# Reading a nanobody interface on a Flavobacterium LTXXQ motif protein

The starting design is a 126-residue nanobody whose third hypervariable loop, CDR3, lies against a largely helical surface of an LTXXQ motif family protein from Flavobacterium. The target sequence may represent just one domain of that protein.

Target: MKKLLLSFAFCMMATLSMSAQDKELSLQAKAKNDMVALAQVVNLPENQREDFFRLFEMKYEVMDNKELSAERKLEMSRVIEAKIRGTLSPQQMAQLEANPELLNRLIGKKIK

Starting design: DVQLVESGGGLVQAGGSLRVSCAASGRTSSLKIMGWFRQAPGKEREFVAAINLDGGTTYYADSVKGRFTISRDSAKNTVYLQMNSLKPEDTAVYYCAASDLDLGDISVLDIVYKYWGQGTQVTVSS

Folding the sequences together gives this model.
């Protein structure tokens, strides 16, 4: 009885806190997927991966914010594109441009 | 979360000096850059100055170079903007801003800054 109630209350508390933690993990998972996809296509050096992960995390914080206007989200897309183009070598950028669906995803544009 | 509080605004005669401060509180350990924007009536908000909190690298708008100096007190998470040789054109609300990322040359763009203060009025009379 006491052991069952304690276990049940512990599960209820874990369930109540998962919503905020799930949102944070979802943003980080999407940012990691973007960074991994970029790294595979352009052979991204290890010392740039953390910076790109943080860049994509900022992108999703803006793009997934329902209170921000479409105009502000478009501004974020321009920022991400400028940072990618300013960081990658011409050879890396050519590899990424050969993958236009990936490029559009990374800069936060709709696919199609 | 991070809160930014500006202070030190006021009225000053042209040619005078003024120092504004911005104190950051809350979860400040992740901050990489703090800076200042300003907005005059009827104008777009524009970049003034920023400082990298780790290395102390500074960024200035051309319109304030040589007249304004940004500095920091890393022990208190406070940045200062010393404004010398003030002109009527410097009249604006000055906003403190902060970000978890220092993105170099694009850190002049307001969309890069995650946290914002309420602003402090600076008025320069002729």
């Amino acid at each position: 009885m006491k052991k069952l109630l304690l276990s049940f209350a512990f599960c209820m508390m874990a369930t109540l806190s998962m919503s905020a933690q799930d949102k944070e993990l979802s943003l980080q998972a999407k940012a990691k997927n973007d960074m991994v996809a970029l790294a595979q296509v352009v052979n991204l050096p290890e010392n740039q991966r953390e910076d790109f992960f943080r860049l994509f995390e900022m992108k999703y914080e803006v793009m997934d914010n329902k209170e921000l206007s479409a105009e502000r989200k478009l501004e974020m897309s321009r920022v991400i594109e400028a940072k990618i183009r300013g960081t990658l070598s011409p050879q890396q950028m050519a590899q990424l441009e050969a993958n236009p669906e990936l490029l559009n995803r990374l800069i936060g544009k709709k696919i199609k | 979360d991070v809160q930014l509080v500006e202070s030190g605004g006021g009225l000053v005669q042209a040619g005078g000096s003024l120092r504004v401060s911005c104190a950051a509180s809350g979860r400040t350990s992740s901050l990489k850059i703090m800076g200042w924007f300003r907005q005059a009536p009827g104008k777009e908000r524009e970049f003034v100055a920023a400082i990298n909190l780790d290395g102390g690298t500074t960024y200035y708008a051309d319109s304030v170079k040589g007249r304004f100096t940004i500095s920091r007190d890393s022990a208190k998470n406070t940045v200062y903007l010393q404004m010398n040789s003030l002109k009527p054109e410097d009249t604006a609300v000055y906003y403190c801003a902060a970000s978890d990322l220092d993105l170099g040359d694009i850190s002049v763009l307001d969309i890069v800054y995650k946290y914002w203060g309420q602003g402090t009025q600076v008025t320069v009379s002729s």

Residues are numbered sequentially along each chain, not by an antibody scheme. All structures and binding effects here are model predictions, and experiments might show something different.

In CDR3, Leu101 rests against the target's Arg54 and Met58, Leu103 against Leu55, Met58 and Lys83, and Ile111 against Arg72 and Met76. The binder's Asp110 forms a salt bridge with the target's Arg72, though it also lies near the like-charged Glu75. A further salt bridge joins the binder's Lys114 to the target's Glu61.

Each step makes a replacement in the template, meaning the best design so far, and is judged against it.

## 1. Ile111→Leu

Problem: The binder's Ile111 touches the target's Arg72 and Met76. What does Ile111→Leu do, moving a branch of the side chain without changing its size?

Solution: The replacement is predicted to be beneficial and enters the template. The pose shifts, and Leu111 meets the target's Val62 and Leu68 while keeping Arg72 and leaving Met76. The binder's Asp102 gains a backbone hydrogen bond to the target's Lys83, its Leu109 reaches Glu75, and its Asp110 no longer crowds that glutamate. Branching farther from the backbone probably suits this site, although the gain may be spread across the resettled loop.

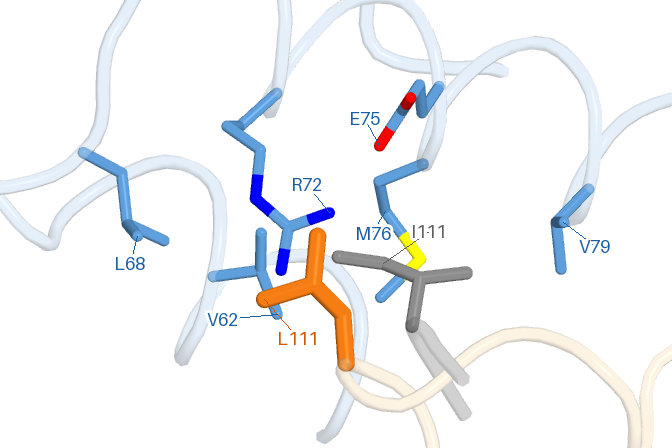
Ile111→Leu near the target's Val62, Leu68, Arg72 and Met76, with the old side chain gray, the new one orange and target residues blue. Throughout, dashed lines are the polar contacts of just the one model drawn; the text goes by what most predictions agree on, which may be fewer bonds.

## 2. Leu111→Met

Problem: Leu111 now lies against the target's Val62, Leu68 and Arg72. How does an unbranched hydrophobic chain fare in Leu111→Met?

Solution: It is predicted to destabilize the complex, and Leu111 stays. No reliable binding arrangement emerges, so there are no new contacts to read. Methionine's flexible chain may define the fit less well than leucine's forked tip.

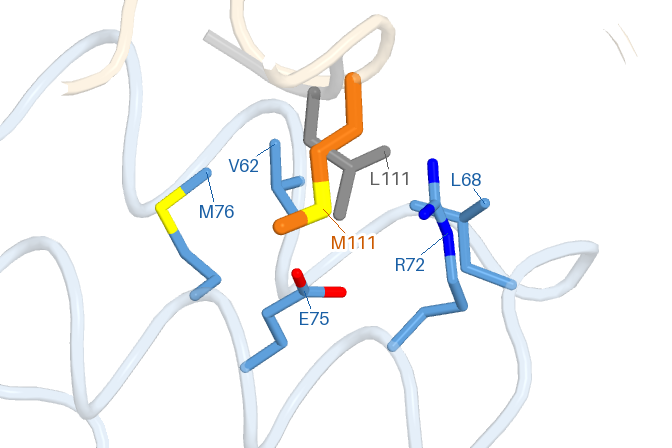
Leu111→Met with the target's Val62, Leu68 and Arg72.

## 3. Asp110→Asn

Problem: The binder's Asp110 pairs with the target's Arg72. What follows from Asp110→Asn, which keeps the shape and removes the charge?

Solution: The prediction is strongly deleterious, so the template keeps aspartate. The binder can no longer be placed with confidence. An amide can hydrogen-bond to arginine but cannot form a salt bridge, which suggests that the ion pair helps anchor the loop.

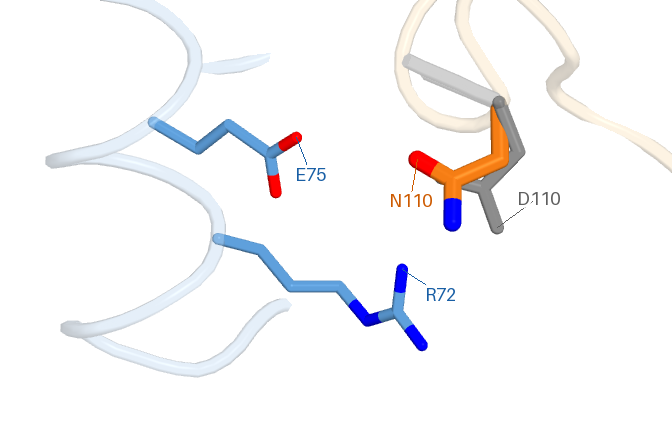
Asp110→Asn beside the target's Arg72 and Glu75.

## 4. Leu111→Val

Problem: Leu111→Val shortens the binder side chain that touches the target's Val62, Leu68 and Arg72. How does the complex respond?

Solution: Valine is predicted to destabilize it greatly and is not kept. The pose becomes uncertain. Valine branches next to the backbone, as isoleucine does, and is shorter still, so it probably cannot reach the surface that leucine covers.

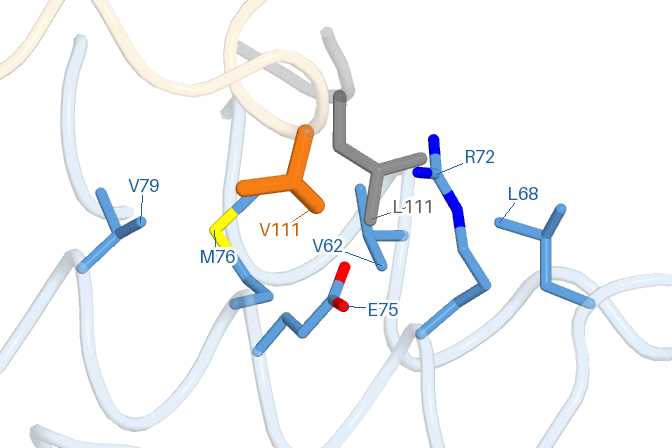
Leu111→Val among the target's Val62, Leu68, Arg72 and Met76.

## 5. Leu101→Glu

Problem: The binder's Leu101 leans on the target's Arg54 and Met58. What is the effect of placing a negative charge there with Leu101→Glu?

Solution: This is predicted to be deleterious, and leucine remains. In a shifted pose, Glu101 keeps touching Arg54 and forms a salt bridge with it, but loses Met58 and comes near the target's Glu57. The backbone hydrogen bond from the binder's Asp102 also disappears. The new ion pair apparently does not repay the lost nonpolar contact and the nearby repulsion.

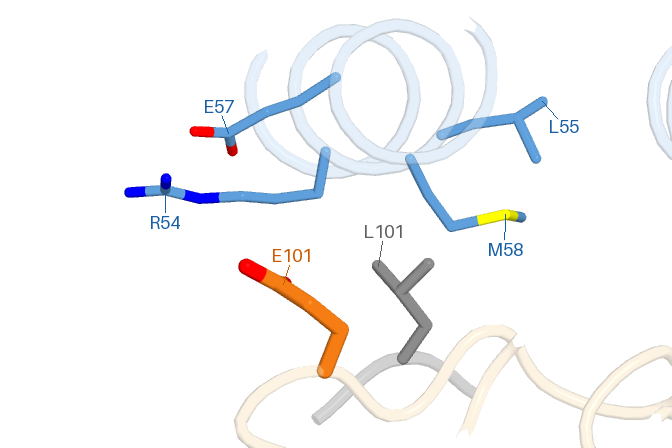
Leu101→Glu with the target's Arg54, Glu57 and Met58.

## 6. Ile106→Tyr

Problem: The binder's Ile106 contacts the target's Val79 and Lys83. What happens when Ile106→Tyr puts an aromatic ring on this helical surface?

Solution: Tyrosine is predicted to stabilize the complex and joins Leu111 in the template. The pose shifts, with Tyr106 covering Val79 and Ala82. The binder's Leu103 gains contact with the target's Met58 and Lys83, and its Leu101 with Asp51. Meanwhile its Leu109 eases away from the target's Glu75 and Val79, and its Asp102 loses the hydrogen bond. A longer side chain may reach the small, nonpolar Ala82 more easily and let the loop settle better.

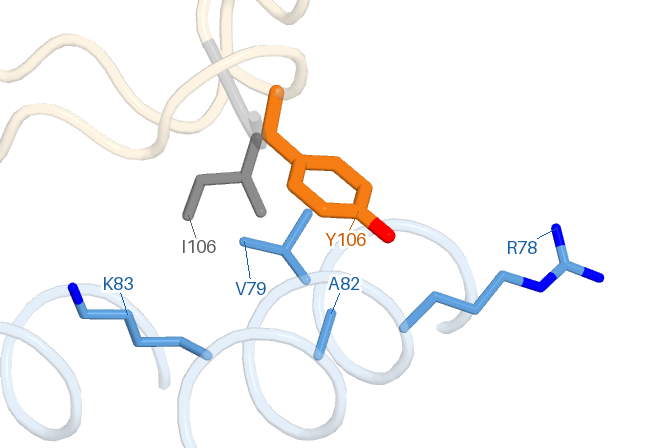
Ile106→Tyr beside the target's Val79, Ala82 and Lys83.

## 7. Leu111→Ala

Problem: In the current template, Leu111 touches the target's Val62 and Arg72. What comes of trimming it to a methyl group with Leu111→Ala?

Solution: A large destabilization is predicted, and the template is unchanged. As with valine, no dependable pose is found. Both results suggest that this position needs enough length to reach the target.

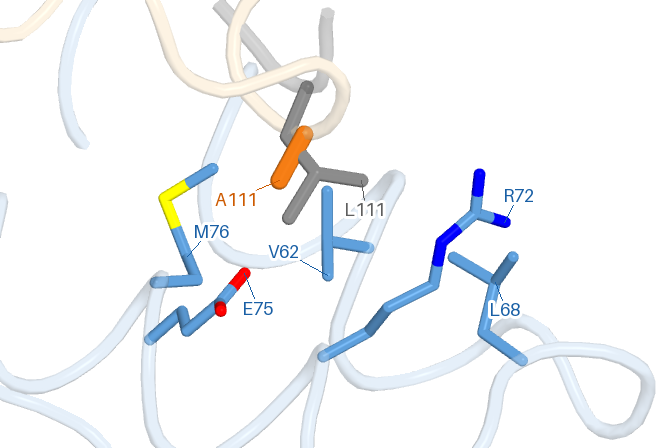
Leu111→Ala with the target's Val62, Leu68 and Arg72.

## 8. Leu111→Phe

Problem: Leu111→Phe enlarges the same binder side chain. How does a ring compare with leucine against the target's Val62 and Arg72?

Solution: Phenylalanine is predicted to be deleterious, so leucine holds its place. Phe111 keeps both partners and adds the target's Glu75, Met76 and Val79. The contacts alone do not explain the loss, though a rigid ring may touch more of the surface while fitting it less comfortably.

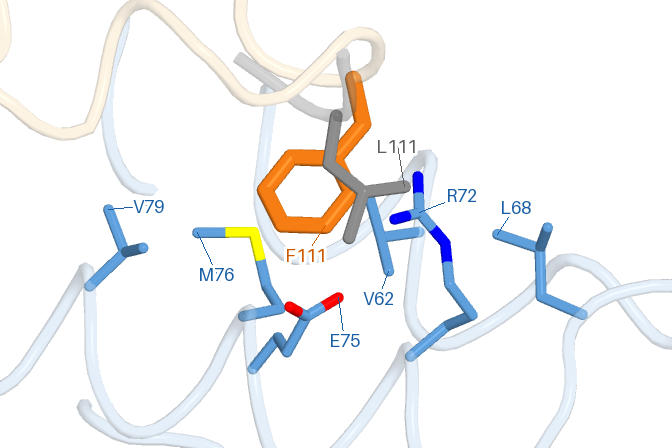
Leu111→Phe among the target's Val62, Arg72, Glu75, Met76 and Val79.

## 9. Leu109→Gly

Problem: The binder's Leu109 only grazes the target's Glu75 and Val79. What does removing its side chain with Leu109→Gly do?

Solution: It is predicted to be strongly deleterious, and Leu109 is retained. Gly109 has no lasting contact with the target, and the binder's Leu101 leaves the target's Asp51. These small changes hardly account for so large an effect. Leucine may support the shape of CDR3, which glycine would make more flexible.

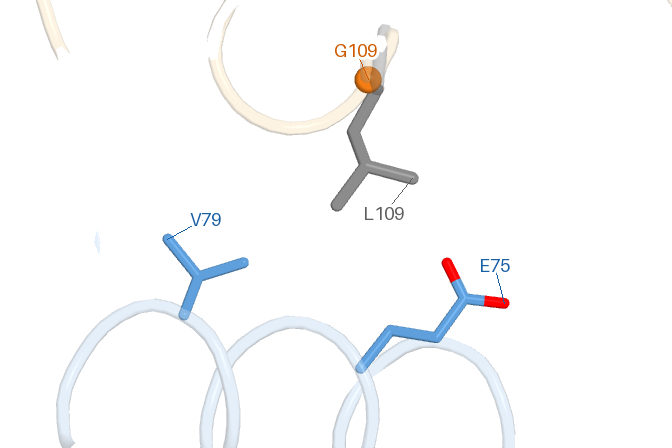
Leu109→Gly near the target's Glu75 and Val79.

## 10. Leu103→Gly

Problem: The binder's Leu103 sits against the target's Met58 and Lys83. How does the interface respond to Leu103→Gly?

Solution: The complex is predicted to be greatly destabilized, so the replacement is dropped. Gly103 makes no persistent contact. The binder's Leu101 also loses the target's Asp51 and Arg54, and its Val112 loses Met58. New contacts from the binder's Asp102, Tyr106 and Leu109, to Lys83, Arg78 and Glu75 respectively, do not compensate. Leu103 probably both covers nonpolar surface and holds its neighbors in position.

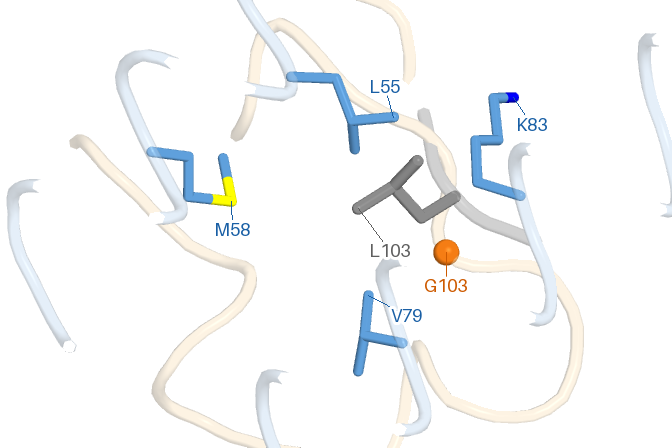
Leu103→Gly with the target's Leu55, Met58, Val79 and Lys83.

## 11. Leu109→Phe

Problem: Leu109→Phe adds bulk where the binder lightly brushes the target's Glu75 and Val79. Which way does the prediction move?

Solution: It moves toward a less stable complex, and the template keeps leucine. Phe109 lies firmly against Glu75, Met76 and Val79, so lack of contact is not the explanation. Taken with the glycine result, this suggests that a medium-sized side chain best preserves the loop's shape.

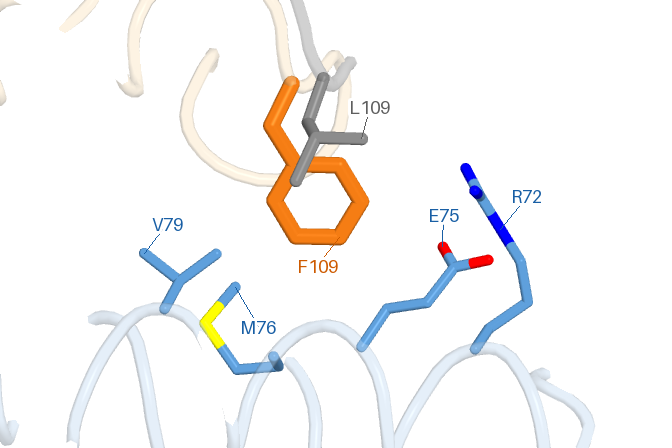
Leu109→Phe against the target's Glu75, Met76 and Val79.

## 12. Asp110→Glu

Problem: Asp110→Glu keeps the binder's negative charge and lengthens the chain by a methylene group. What does that mean for its salt bridge with the target's Arg72, and for the complex?

Solution: The replacement is predicted to be deleterious, and aspartate stays. Glu110 holds no stable contact with the target. The binder's Leu111 slips from the target's Val62 and Arg72 to Glu75, and its Leu101 leaves Asp51, although its Leu109 regains Glu75 and its Asp102 recovers the hydrogen bond. Together with asparagine, this implies that position 110 needs both the charge and the short reach.

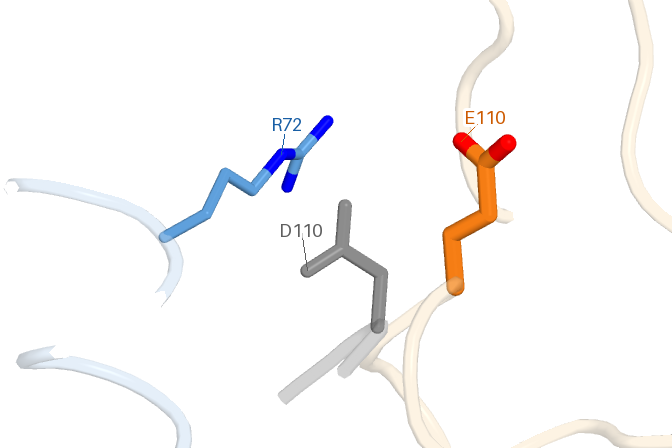
Asp110→Glu beside the target's Arg72.

## 13. Tyr106→Met

Problem: The binder's Tyr106 covers the target's Val79 and Ala82. How does a flexible chain compare with the ring in Tyr106→Met?

Solution: The exchange is predicted to be neutral, so the template retains tyrosine. Met106 touches the same residues, while the binder's Val112 gains the target's Val79 and its Leu101 loses Asp51. Tyrosine and methionine both reach Ala82, which isoleucine did not, so nonpolar reach seems to matter more than aromaticity.

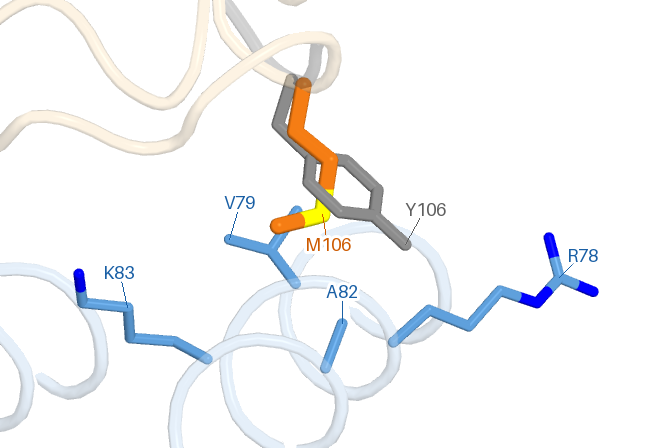
Tyr106→Met over the target's Val79 and Ala82.

## 14. Val112→Ala

Problem: The binder's Val112 rests on the target's Met58. What is the consequence of shrinking it with Val112→Ala?

Solution: Alanine is predicted to destabilize the complex and is not carried forward. It only skims Met58. Elsewhere, the binder's Leu109 gains the target's Glu75 and its Leu101 loses Asp51. Valine's methyl groups probably supply useful hydrophobic cover for the methionine.

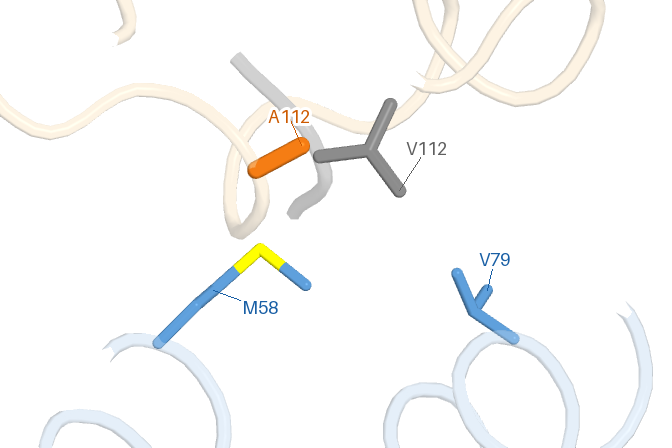
Val112→Ala near the target's Met58 and Val79.

## 15. Val112→Phe

Problem: Val112→Phe changes the size of that binder residue in the other direction. How does a ring fare beside the target's Met58?

Solution: It is predicted to be strongly deleterious, leaving valine in place. Phe112 touches the target's Met58, Met76 and Val79, but the binder's Leu103 loses its hold on Met58. The ring may crowd out its neighbor. With alanine apparently too small, this site seems to have a narrow size range.

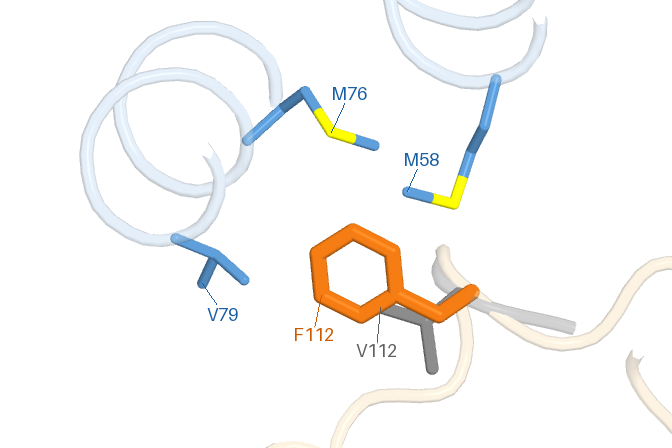
Val112→Phe among the target's Met58, Met76 and Val79.

## 16. Leu111→Gln

Problem: Leu111 touches the target's Val62 and Arg72, in a region that mixes nonpolar and charged groups. What does a polar amide do here in Leu111→Gln?

Solution: The predicted effect is deleterious, and leucine is kept. Gln111 preserves both contacts and forms hydrogen bonds to the target's Glu75 and the backbone of Arg72. The binder's Leu109 gains Glu75, and its Leu101 leaves the target's Asp51. An amide must give up bonds to water to enter an interface, so the new bonds may yield less than burying leucine does.

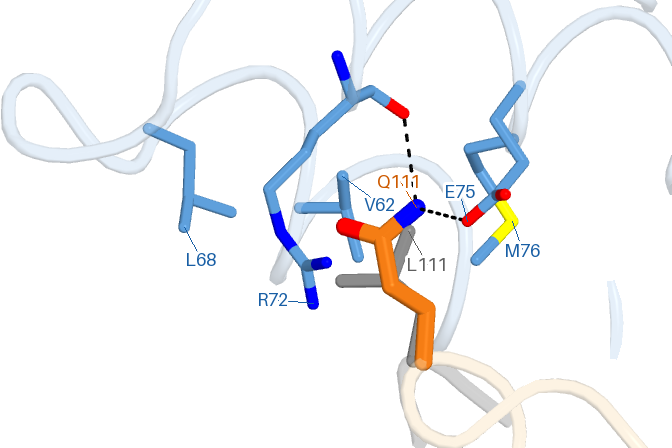
Leu111→Gln with the target's Val62, Arg72 and Glu75.

## 17. Asp100→Leu

Problem: The binder's Asp100 has no consistent contact with the target. What results from exchanging its charge for a hydrophobic group with Asp100→Leu?

Solution: Leucine is predicted to be beneficial and enters the template. Leu100 lies against the target's Arg54, whose side chain offers a nonpolar stem as well as a charged tip. The binder's Asp102 regains its backbone hydrogen bond to the target's Lys83 and its Leu103 reaches Val79, while its Leu101 loses Asp51. The benefit probably comes from extending the hydrophobic patch, perhaps helped by these adjustments.

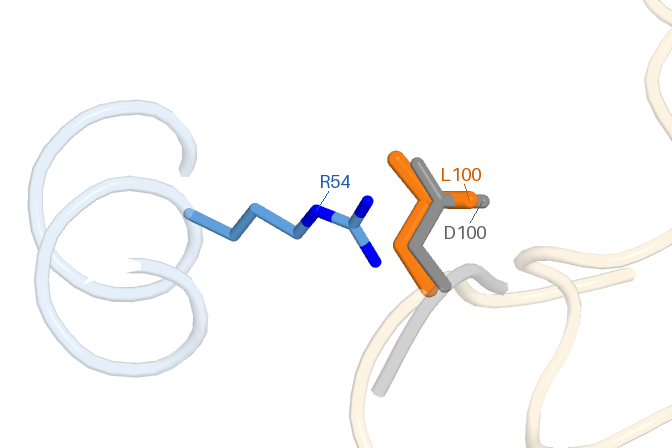
Asp100→Leu beside the target's Arg54.

## What this target wants

The best design overall carries Asp100→Leu + Ile106→Tyr + Ile111→Leu. Its complex is predicted to be far more stable than the starting one, and its interface is modelled with confidence.

Final design: DVQLVESGGGLVQAGGSLRVSCAASGRTSSLKIMGWFRQAPGKEREFVAAINLDGGTTYYADSVKGRFTISRDSAKNTVYLQMNSLKPEDTAVYYCAASLLDLGDYSVLDLVYKYWGQGTQVTVSS

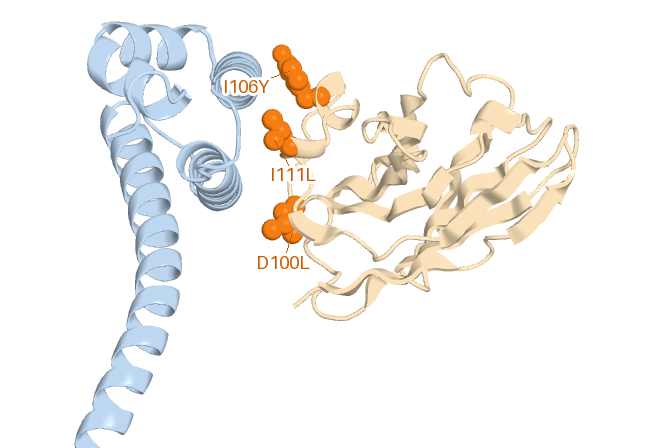
The whole final complex, with the target pale blue, the binder pale orange and the side chains that differ from the start shown as orange spheres.

The predictions favor a CDR3 that lays fitted nonpolar side chains along the target's helices. The binder's Leu100 and Leu101 cover the target's Arg54, with Leu101 also reaching Leu55 and Met58. Its Leu103 spans the target's Met58, Val79 and Lys83, and its Val112 adds a compact contact with Met58. Position 106 favors a long side chain, tyrosine or methionine, over the target's Val79 and Ala82. Position 111 favors leucine against Val62 and Arg72 over every alternative tried, and position 109 also prefers leucine despite its light contact.

Polar contacts complete the modelled interface. The binder's short, charged Asp110 pairs with the target's Arg72, and the backbone of its Asp102 bonds to Lys83. Its Lys114 pairs with the target's Glu61, although that position is not varied here.

The predictions disfavor glycine at 103 or 109, small side chains at 111 or 112, phenylalanine at 109, 111 or 112, and neutralizing or lengthening Asp110. They also disfavor trading leucine for glutamate at 101 or glutamine at 111, even when a new salt bridge or hydrogen bond forms. On this surface, they reward a side chain of suitable size and shape over one that simply touches more of the target.